# Minibinder mutations against the molybdenum carrier from Paludisphaera borealis

Target, the Paludisphaera borealis molybdenum carrier: MNLRVISGGQEGVDASALRVAKRLGLETGGTMPLGWLTEAGPRPEYADLYGMVECQEPGYPARTKANAKSGHVTLWLGPTGSTGYRCTRDACKRLGKPFIEITDLSPESAFAAATIVAGRLLFQHDPVIVNAAGSRASKAPGISEQAEAFLIKFLPALASSRLLG

Starting binder: SSEERKRELKEEIFELIEIDAKLFPNVPSSEYSKFLDYVKNTDFSEERLEKLIRIMKFHIELFLSQ

The two are predicted to dock like this:
Amino acid sequence: MNLRVISGGQEGVDASALRVAKRLGLETGGTMPLGWLTEAGPRPEYADLYGMVECQEPGYPARTKANAKSGHVTLWLGPTGSTGYRCTRDACKRLGKPFIEITDLSPESAFAAATIVAGRLLFQHDPVIVNAAGSRASKAPGISEQAEAFLIKFLPALASSRLLG
Amino acid sequence: SSEERKRELKEEIFELIEIDAKLFPNVPSSEYSKFLDYVKNTDFSEERLEKLIRIMKFHIELFLSQ
Repeated sequence: MNLRVISGGQEGVDASALRVAKRLGLETGGTMPLGWLTEAGPRPEYADLYGMVECQEPGYPARTKANAKSGHVTLWLGPTGSTGYRCTRDACKRLGKPFIEITDLSPESAFAAATIVAGRLLFQHDPVIVNAAGSRASKAPGISEQAEAFLIKFLPALASSRLLG
Repeated sequence: SSEERKRELKEEIFELIEIDAKLFPNVPSSEYSKFLDYVKNTDFSEERLEKLIRIMKFHIELFLSQ
């Protein structure tokens, strides 16, 4: 079981991914904006809690690029059409990294998503680094709970597929 | 031949992708299309194709056992 879940640490999908991964005993990480910024204020405690690092360049786009670069795959969770979505998608495209979109976070979609991610990586990495991205909590009410419900099924399914061969 | 075997394995994966699309219709159809194109155009070993088939069947079985 060598998965690492990274994100940008923002309230919403990013924070949900860190919480679920930690709860499941998975490695966590990721790059936060300069100043450890979230929409709910700075989170410097994420350095110790989740093993996150601070981006050396200011702004959300710089840390989004850093996480797209660090991840072996980026999983976008929830609604599309935001500036954050386009920034993430474009970063992955420029870097030549897999970008997988799951817009309906029903928990049953987790199994198909796990298949698609496993198929793109075939576990050629150790650890496999999944970059989780999605809407911030203020823009998508309920997204944190929806992302957690999806991820609690997705991450074990992905981790277990590593054992199949 | 090895190339014939690889074609057979990819065809099985394509069938499994169709099954996934029916079981999990809330995943965007574009993600299934991208995944199919990736499998079609990637030069996999037989071993990796067989592993992918095992993974896909495992996730379907895990879902159906819920």

All structures and binding effects here are computed estimates, and only experiments could confirm them.

## F44→H, L52→I and F63→R

The first candidate combined F44→H, L52→I and F63→R in the starting binder. The predicted call was a large reduction in binding. Originally, the binder's F44 rested against target L122, L52 grazed target G119 and L122, and F63 lay against target E108 and F111. The candidate could not be placed reliably on the target. Losing the phenylalanines may have cost nonpolar contact, but no mutation could be blamed individually, and the starting design stayed.

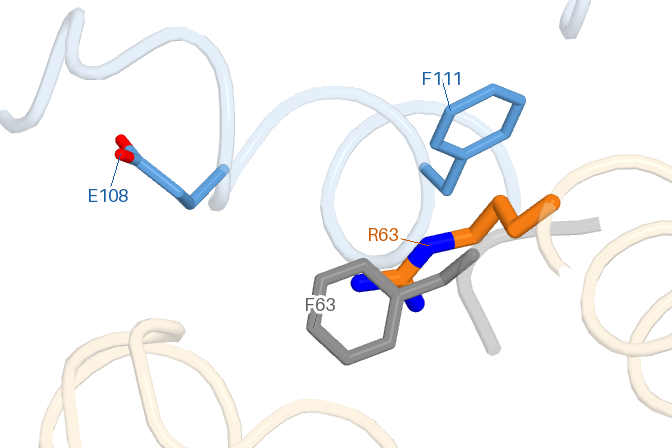
F63→R beside target E108 and F111, with the old side chain in gray, the new one in orange and target residues in blue. Dashes in these pictures mark polar contacts in a single prediction; only those that persist from model to model count as bonds in the text.

## N26→K, R48→K and H59→N

With N26→K, R48→K and H59→N made together, recognition of the target was predicted to improve. In the binder's third helix, H59 had touched target A114 and A157, hydrogen bonding to T115 and the backbone of A157. N59 instead met target F111 and hydrogen bonded to T115 and S161, a plausible fit for a small amide between hydroxyl groups.

Binder K26 kept the loop's contact with target D104, where a positive charge should be welcome. K48 only brushed target L122, whereas R48 had leaned on L122 and Q124. The credit could not be divided, and all three mutations were carried forward as the best design so far.

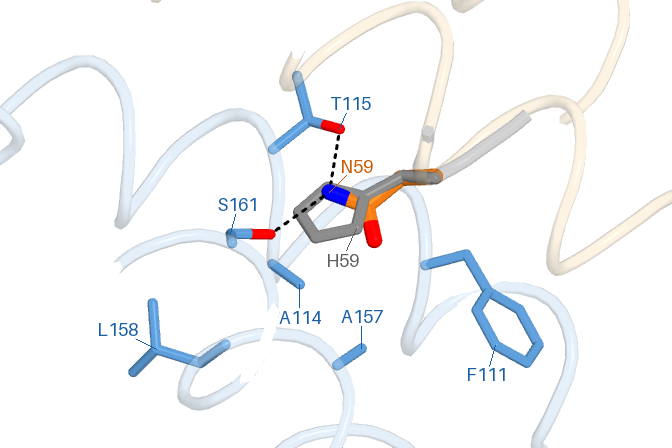
H59→N among target F111, A114, T115, A157 and S161.

## F24→Q, K34→A and M56→L

The F24→Q, K34→A and M56→L candidate was built from the best design so far and was modelled as a much weaker binder. Binder F24 had covered target E108, F111 and A112, K34 had hydrogen bonded to the backbone of target F99, and M56 had touched target T115. No dependable binding arrangement emerged. Removing an aromatic ring and a hydrogen bond donor together could account for that, and the set was dropped.

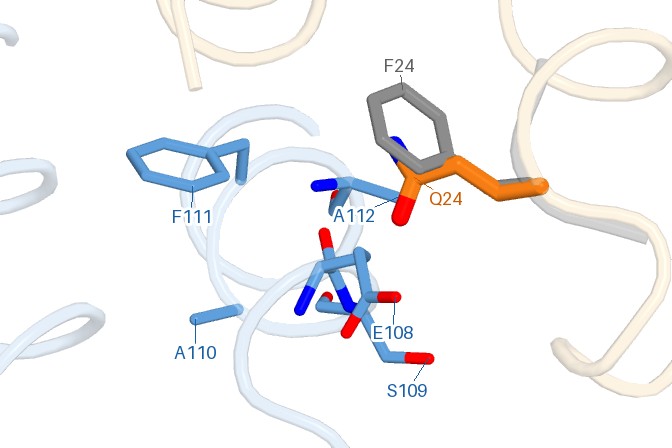
F24→Q near target E108, F111 and A112, with the variant laid onto the earlier design's pose.

## F63→A

Predicted affinity for the F63→A candidate went down. Near the end of the binder's third helix, F63 had spanned target E108 and F111, while alanine reached only F111. Binder F24 also lost target F111 and L62 lost target A157, though Y32 gained target I116. The ring probably supported the nonpolar cluster around F111, so phenylalanine stayed.

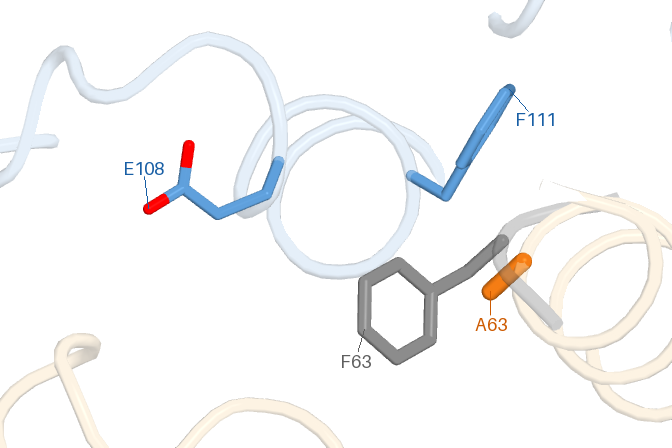
F63→A next to target E108 and F111.

## Y32→H, F35→M and L62→I

Next came Y32→H, F35→M and L62→I, for which the predicted call was sharply reduced binding. In the binder's second helix, Y32 had skimmed target A112 and I116, and F35 had sat against I116 and G119. Binder L62 had contacted target F111 and A157. The candidate's position on the target was uncertain. Reshaping so much of the nonpolar face may have spoiled the fit, and none of these mutations was kept.

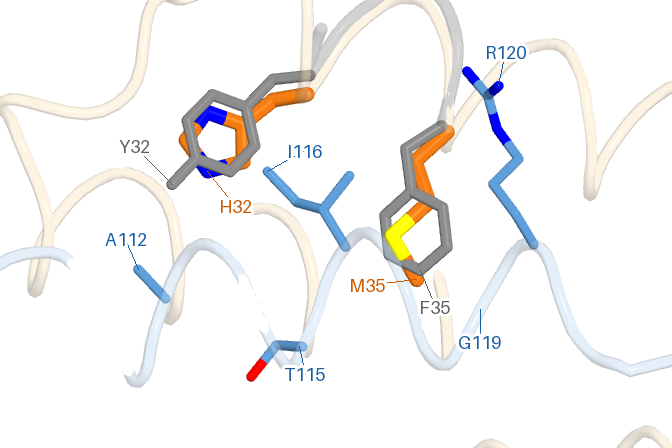
F35→M and Y32→H near target A112, T115, I116, G119 and R120.

## E31→Y

Once E31→Y was made, predicted recognition deteriorated badly. Binder E31, in the second helix, had touched target I100 and E101 and hydrogen bonded to the backbone of E101, despite their like charges. Tyrosine removed that repulsion but gave no trustworthy pose. The glutamate's hydrogen bond may have outweighed the cost of its charge, and E31 remained.

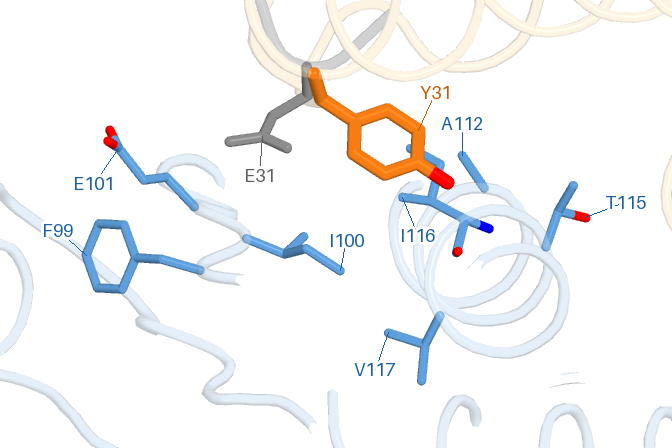
E31→Y near target F99, I100, E101 and I116, with the variant laid onto the earlier design's pose.

## K34→Y

The K34→Y candidate came out as a far weaker binder in the predictions. Binder K34 had donated a hydrogen bond to the backbone of target F99, whereas tyrosine lay against target R120 and hydrogen bonded there. Meanwhile, binder K26 lost target D104, and E31 lost both I100 and its bond to the E101 backbone. The new contact apparently could not make up for loosening this edge of the interface, so lysine was retained.

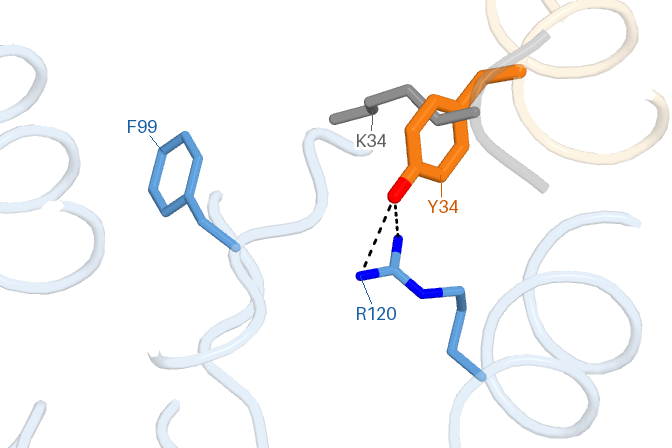
K34→Y with target F99 and R120.

## K26→P

Predicted affinity fell steeply with K26→P. Binder K26 had sat in the loop before the second helix, touching target D104 on an acidic stretch that includes E108. The proline candidate could not be docked with confidence. Proline removes the positive charge and restricts the backbone, and either might have unsettled the loop. The mutation was discarded.

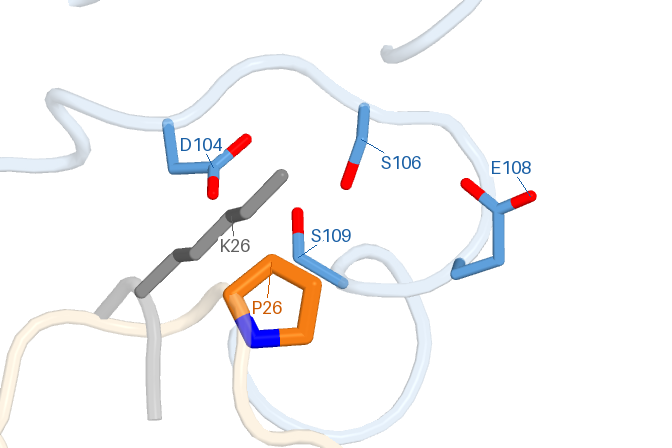
K26→P near target D104, S106, E108 and S109.

## F24→L

For F24→L, the predicted call was a large loss of binding. Leucine in this binder loop still touched target E108 and A112 but no longer reached F111, and a new contact between binder Y32 and target I116 did not compensate. Because leucine is also hydrophobic, the result suggested that the ring's reach and flat shape mattered. F24 stayed.

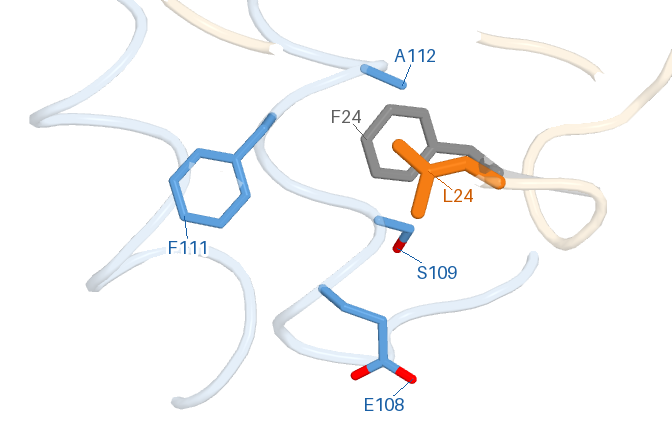
F24→L beside target E108, S109, F111 and A112.

## M56→T

With M56→T in place, recognition was expected to continue essentially unaltered. Both side chains touched target T115 from the binder's third helix, and binder F35 picked up target R120. A shorter, more polar residue seemed sufficient for this contact. With no clear gain, the best design so far kept methionine.

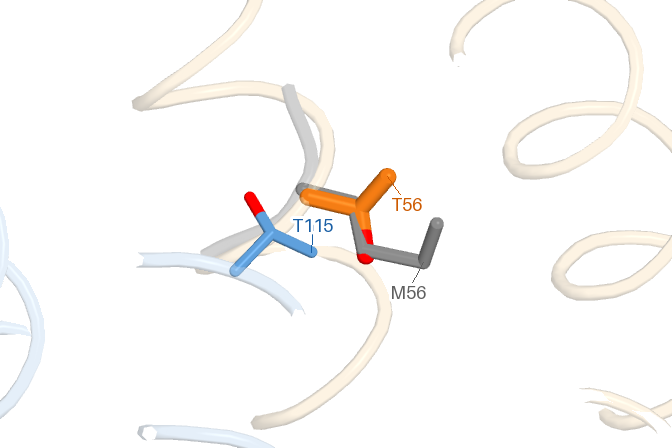
M56→T against target T115.

## R54→L

The R54→L candidate was modelled as neither clearly stronger nor weaker. In the best design so far, R54 of the third helix only grazed target L164 and G165. Leucine made no lasting contact, while binder V27 gained target I102. Position 54 probably lay too far out on the rim to matter much, and the mutation was not adopted.

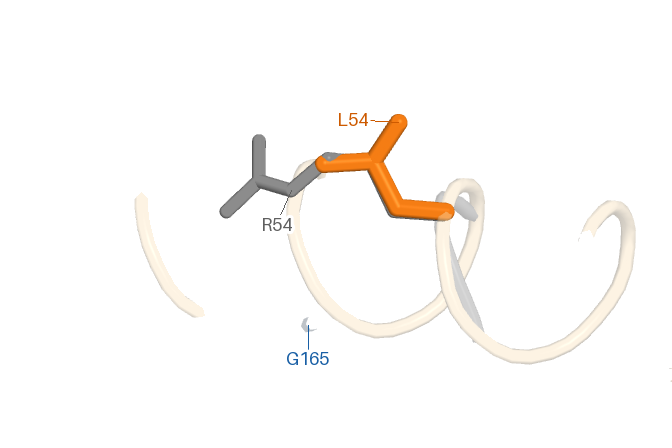
R54→L near target G165.

## K48→Y

Predicted affinity for K48→Y dropped a long way. Binder K48, early in the third helix, had lightly touched target L122. Tyrosine made only glancing contact with target A118, G119, L121 and F123, while binder F35 gained target T115. These contacts did not explain so large a loss, although a rigid ring may have been awkward beside the target loop. K48 was kept.

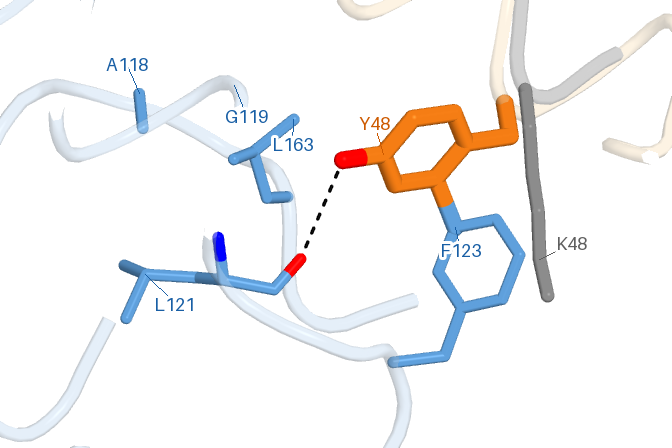
K48→Y near target A118, G119, L121 and F123.

## K26→Q, K48→R and F63→H

The combination of K26→Q, K48→R and F63→H drew a prediction of greatly reduced binding, and no reliable complex was obtained. It removed the binder's positive charge beside target D104, restored the original arginine near target L122, and put a more polar ring where F63 had met target E108 and F111. The last change echoed the cost of F63→A, but its share could not be isolated. The set was rejected.

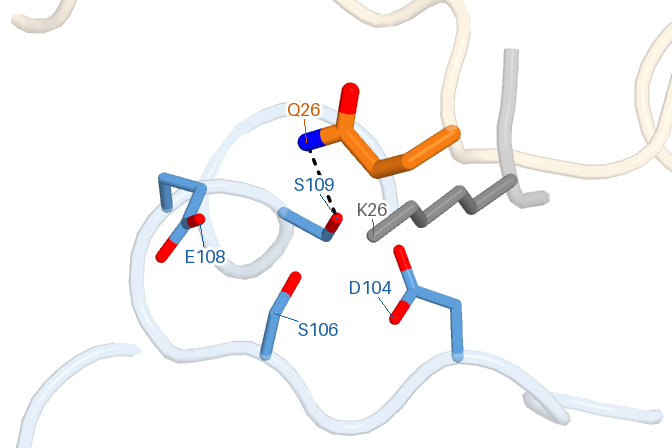
K26→Q near target D104, S106, E108 and S109.

## E31→L

When E31→L was made, modelled recognition deteriorated severely. Leucine touched target I116 in place of I100 and E101, and could not reproduce the glutamate's hydrogen bond. Binder K34 lost its bond to the target F99 backbone, K26 lost target D104 and F63 lost target E108. New contacts from binder P28, Y32 and K48, to target D104, I116 and L122 respectively, did not make up the difference. The polar attachment to the target's strand seemed to matter more, and E31 stayed.

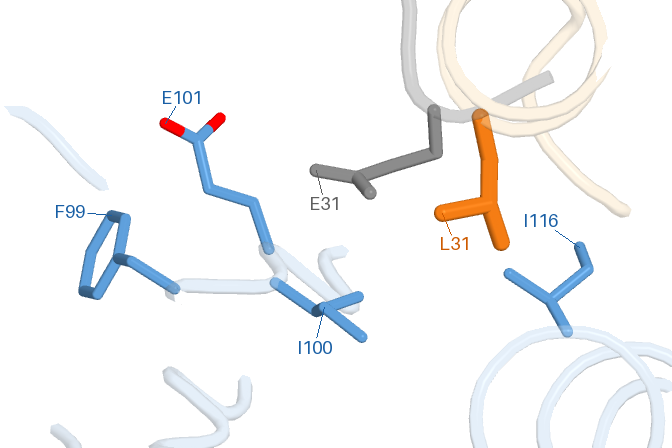
E31→L among target F99, I100, E101 and I116.

## E31→W

Built from the same best design so far, the E31→W candidate was predicted to be much the weaker binder. Its placement was too uncertain to read new contacts. Like tyrosine and leucine, tryptophan lacked the carboxylate that had bonded to the backbone of target E101, and its bulk may have added to the problem. It was not carried forward.

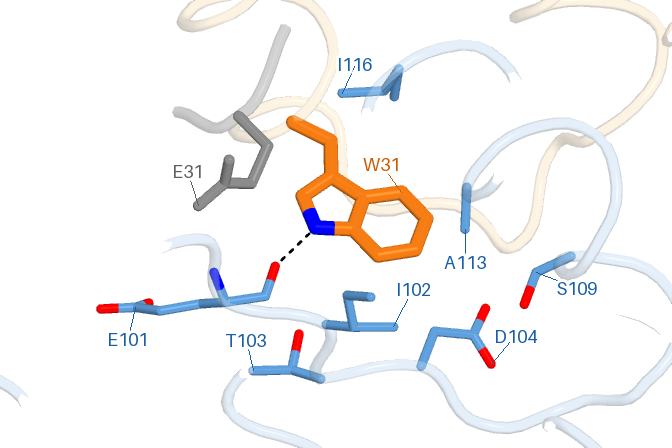
E31→W near target E101, I102, T103 and I116.

## V27→L

Predicted affinity went down markedly for V27→L. The binder's loop valine had touched target S109, while leucine reached I102, A112 and A113 instead. Those nonpolar contacts looked reasonable and did not explain the loss. The longer side chain may have strained the loop carrying binder F24 and K26, and valine remained.

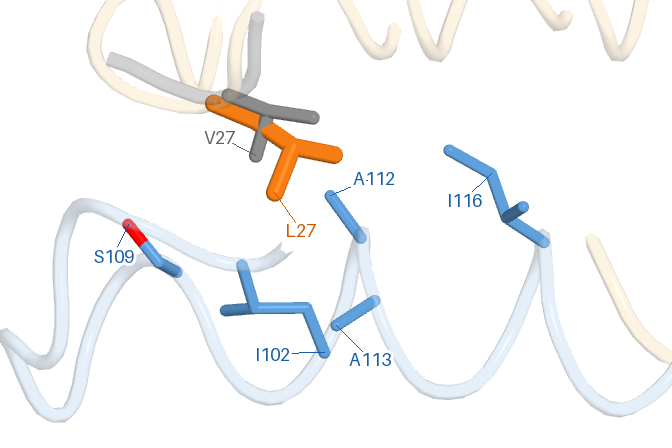
V27→L among target I102, S109, A112 and A113.

## K26→E, E31→V and F63→V

K26→E, E31→V and F63→V were tried together, and the predicted call was a heavy loss of binding. No convincing pose was found. The mutations put a negative charge where the binder had touched target D104, removed the hydrogen bond to the target E101 backbone, and shrank the side chain facing target F111. Each was a plausible liability, and none was kept.

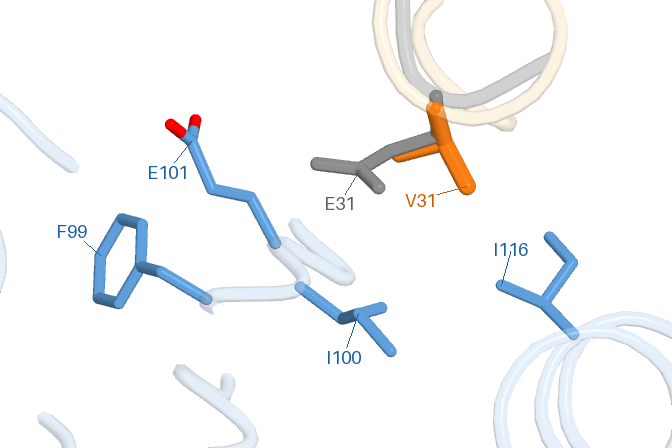
E31→V near target F99, I100, E101 and I116, with the variant laid onto the earlier design's pose.

## F44→L

With F44→L made, recognition was predicted to improve. F44, in the loop before the binder's third helix, had no persistent target contact in the best design so far, whereas leucine settled against target F123. Binder Y32 also gained target I116. Binder E31 gave up target I100 and the E101 backbone bond, escaped the nearby like charge, and hydrogen bonded to the side chain and backbone of target T103.

The smaller hydrophobic residue may have let the binder seat better as a whole. This candidate became the best design so far.

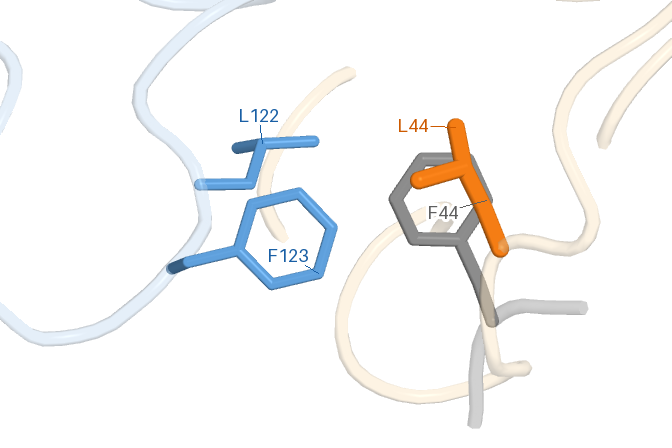
F44→L beside target L122 and F123.

## N59→F

The N59→F candidate, built on the design carrying L44, was modelled as a far weaker binder. Phenylalanine touched target F111, A114, T115, A157 and S161 but gave up the asparagine's hydrogen bonds to T115 and S161. Binder E31 also returned from target T103 to its earlier position near the charge of E101, and Y32 lost target I116. Covering hydroxyl groups without offering them a partner probably cost more than the broader contact gained, so N59 stayed.

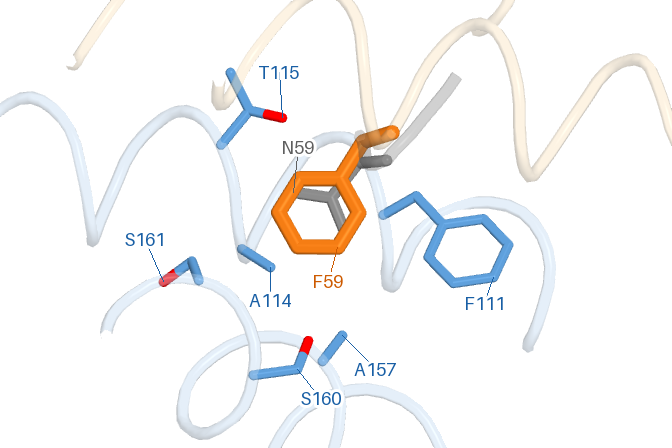
N59→F among target F111, A114, T115, A157, S160 and S161.

## What the predictions favored for this target

The best design overall carried N26→K, F44→L, R48→K and H59→N. It was predicted to bind better than the starting design, with a confidently modelled interface.

Final binder: SSEERKRELKEEIFELIEIDAKLFPKVPSSEYSKFLDYVKNTDLSEEKLEKLIRIMKFNIELFLSQ

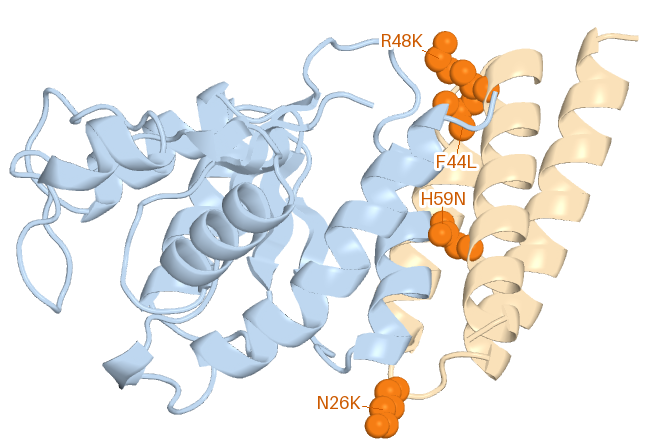
The final complex, with the target in pale blue, the binder in pale orange and the side chains that differ from the start as orange spheres.

The predictions favored a nonpolar cluster around target F111, with phenylalanines at binder positions 24 and 63 and L62 alongside. Beside it, they favored a small polar residue, N59, bonding to target T115 and S161. Binder Y32 and F35 covered target I116, and I55 and F58 covered target L164, though none of these was mutated alone. Leucine suited binder position 44 against target F123, and valine was preferred to leucine at 27.

Along the target's polar edge, the favored binder residues were E31, hydrogen bonding to target T103, and K26 and K34, which in the final model formed salt bridges with target E108 and E101 respectively. Binder positions 54 and 56 each tolerated the substitution tried there alone.

The changes to avoid, on these predictions, were shrinking the rings at 24 or 63, putting proline at 26, using a nonpolar or aromatic residue at 31, and adding tyrosine at 34 or 48 or phenylalanine at 59. Extra contact did not pay where it displaced the existing hydrogen bonds.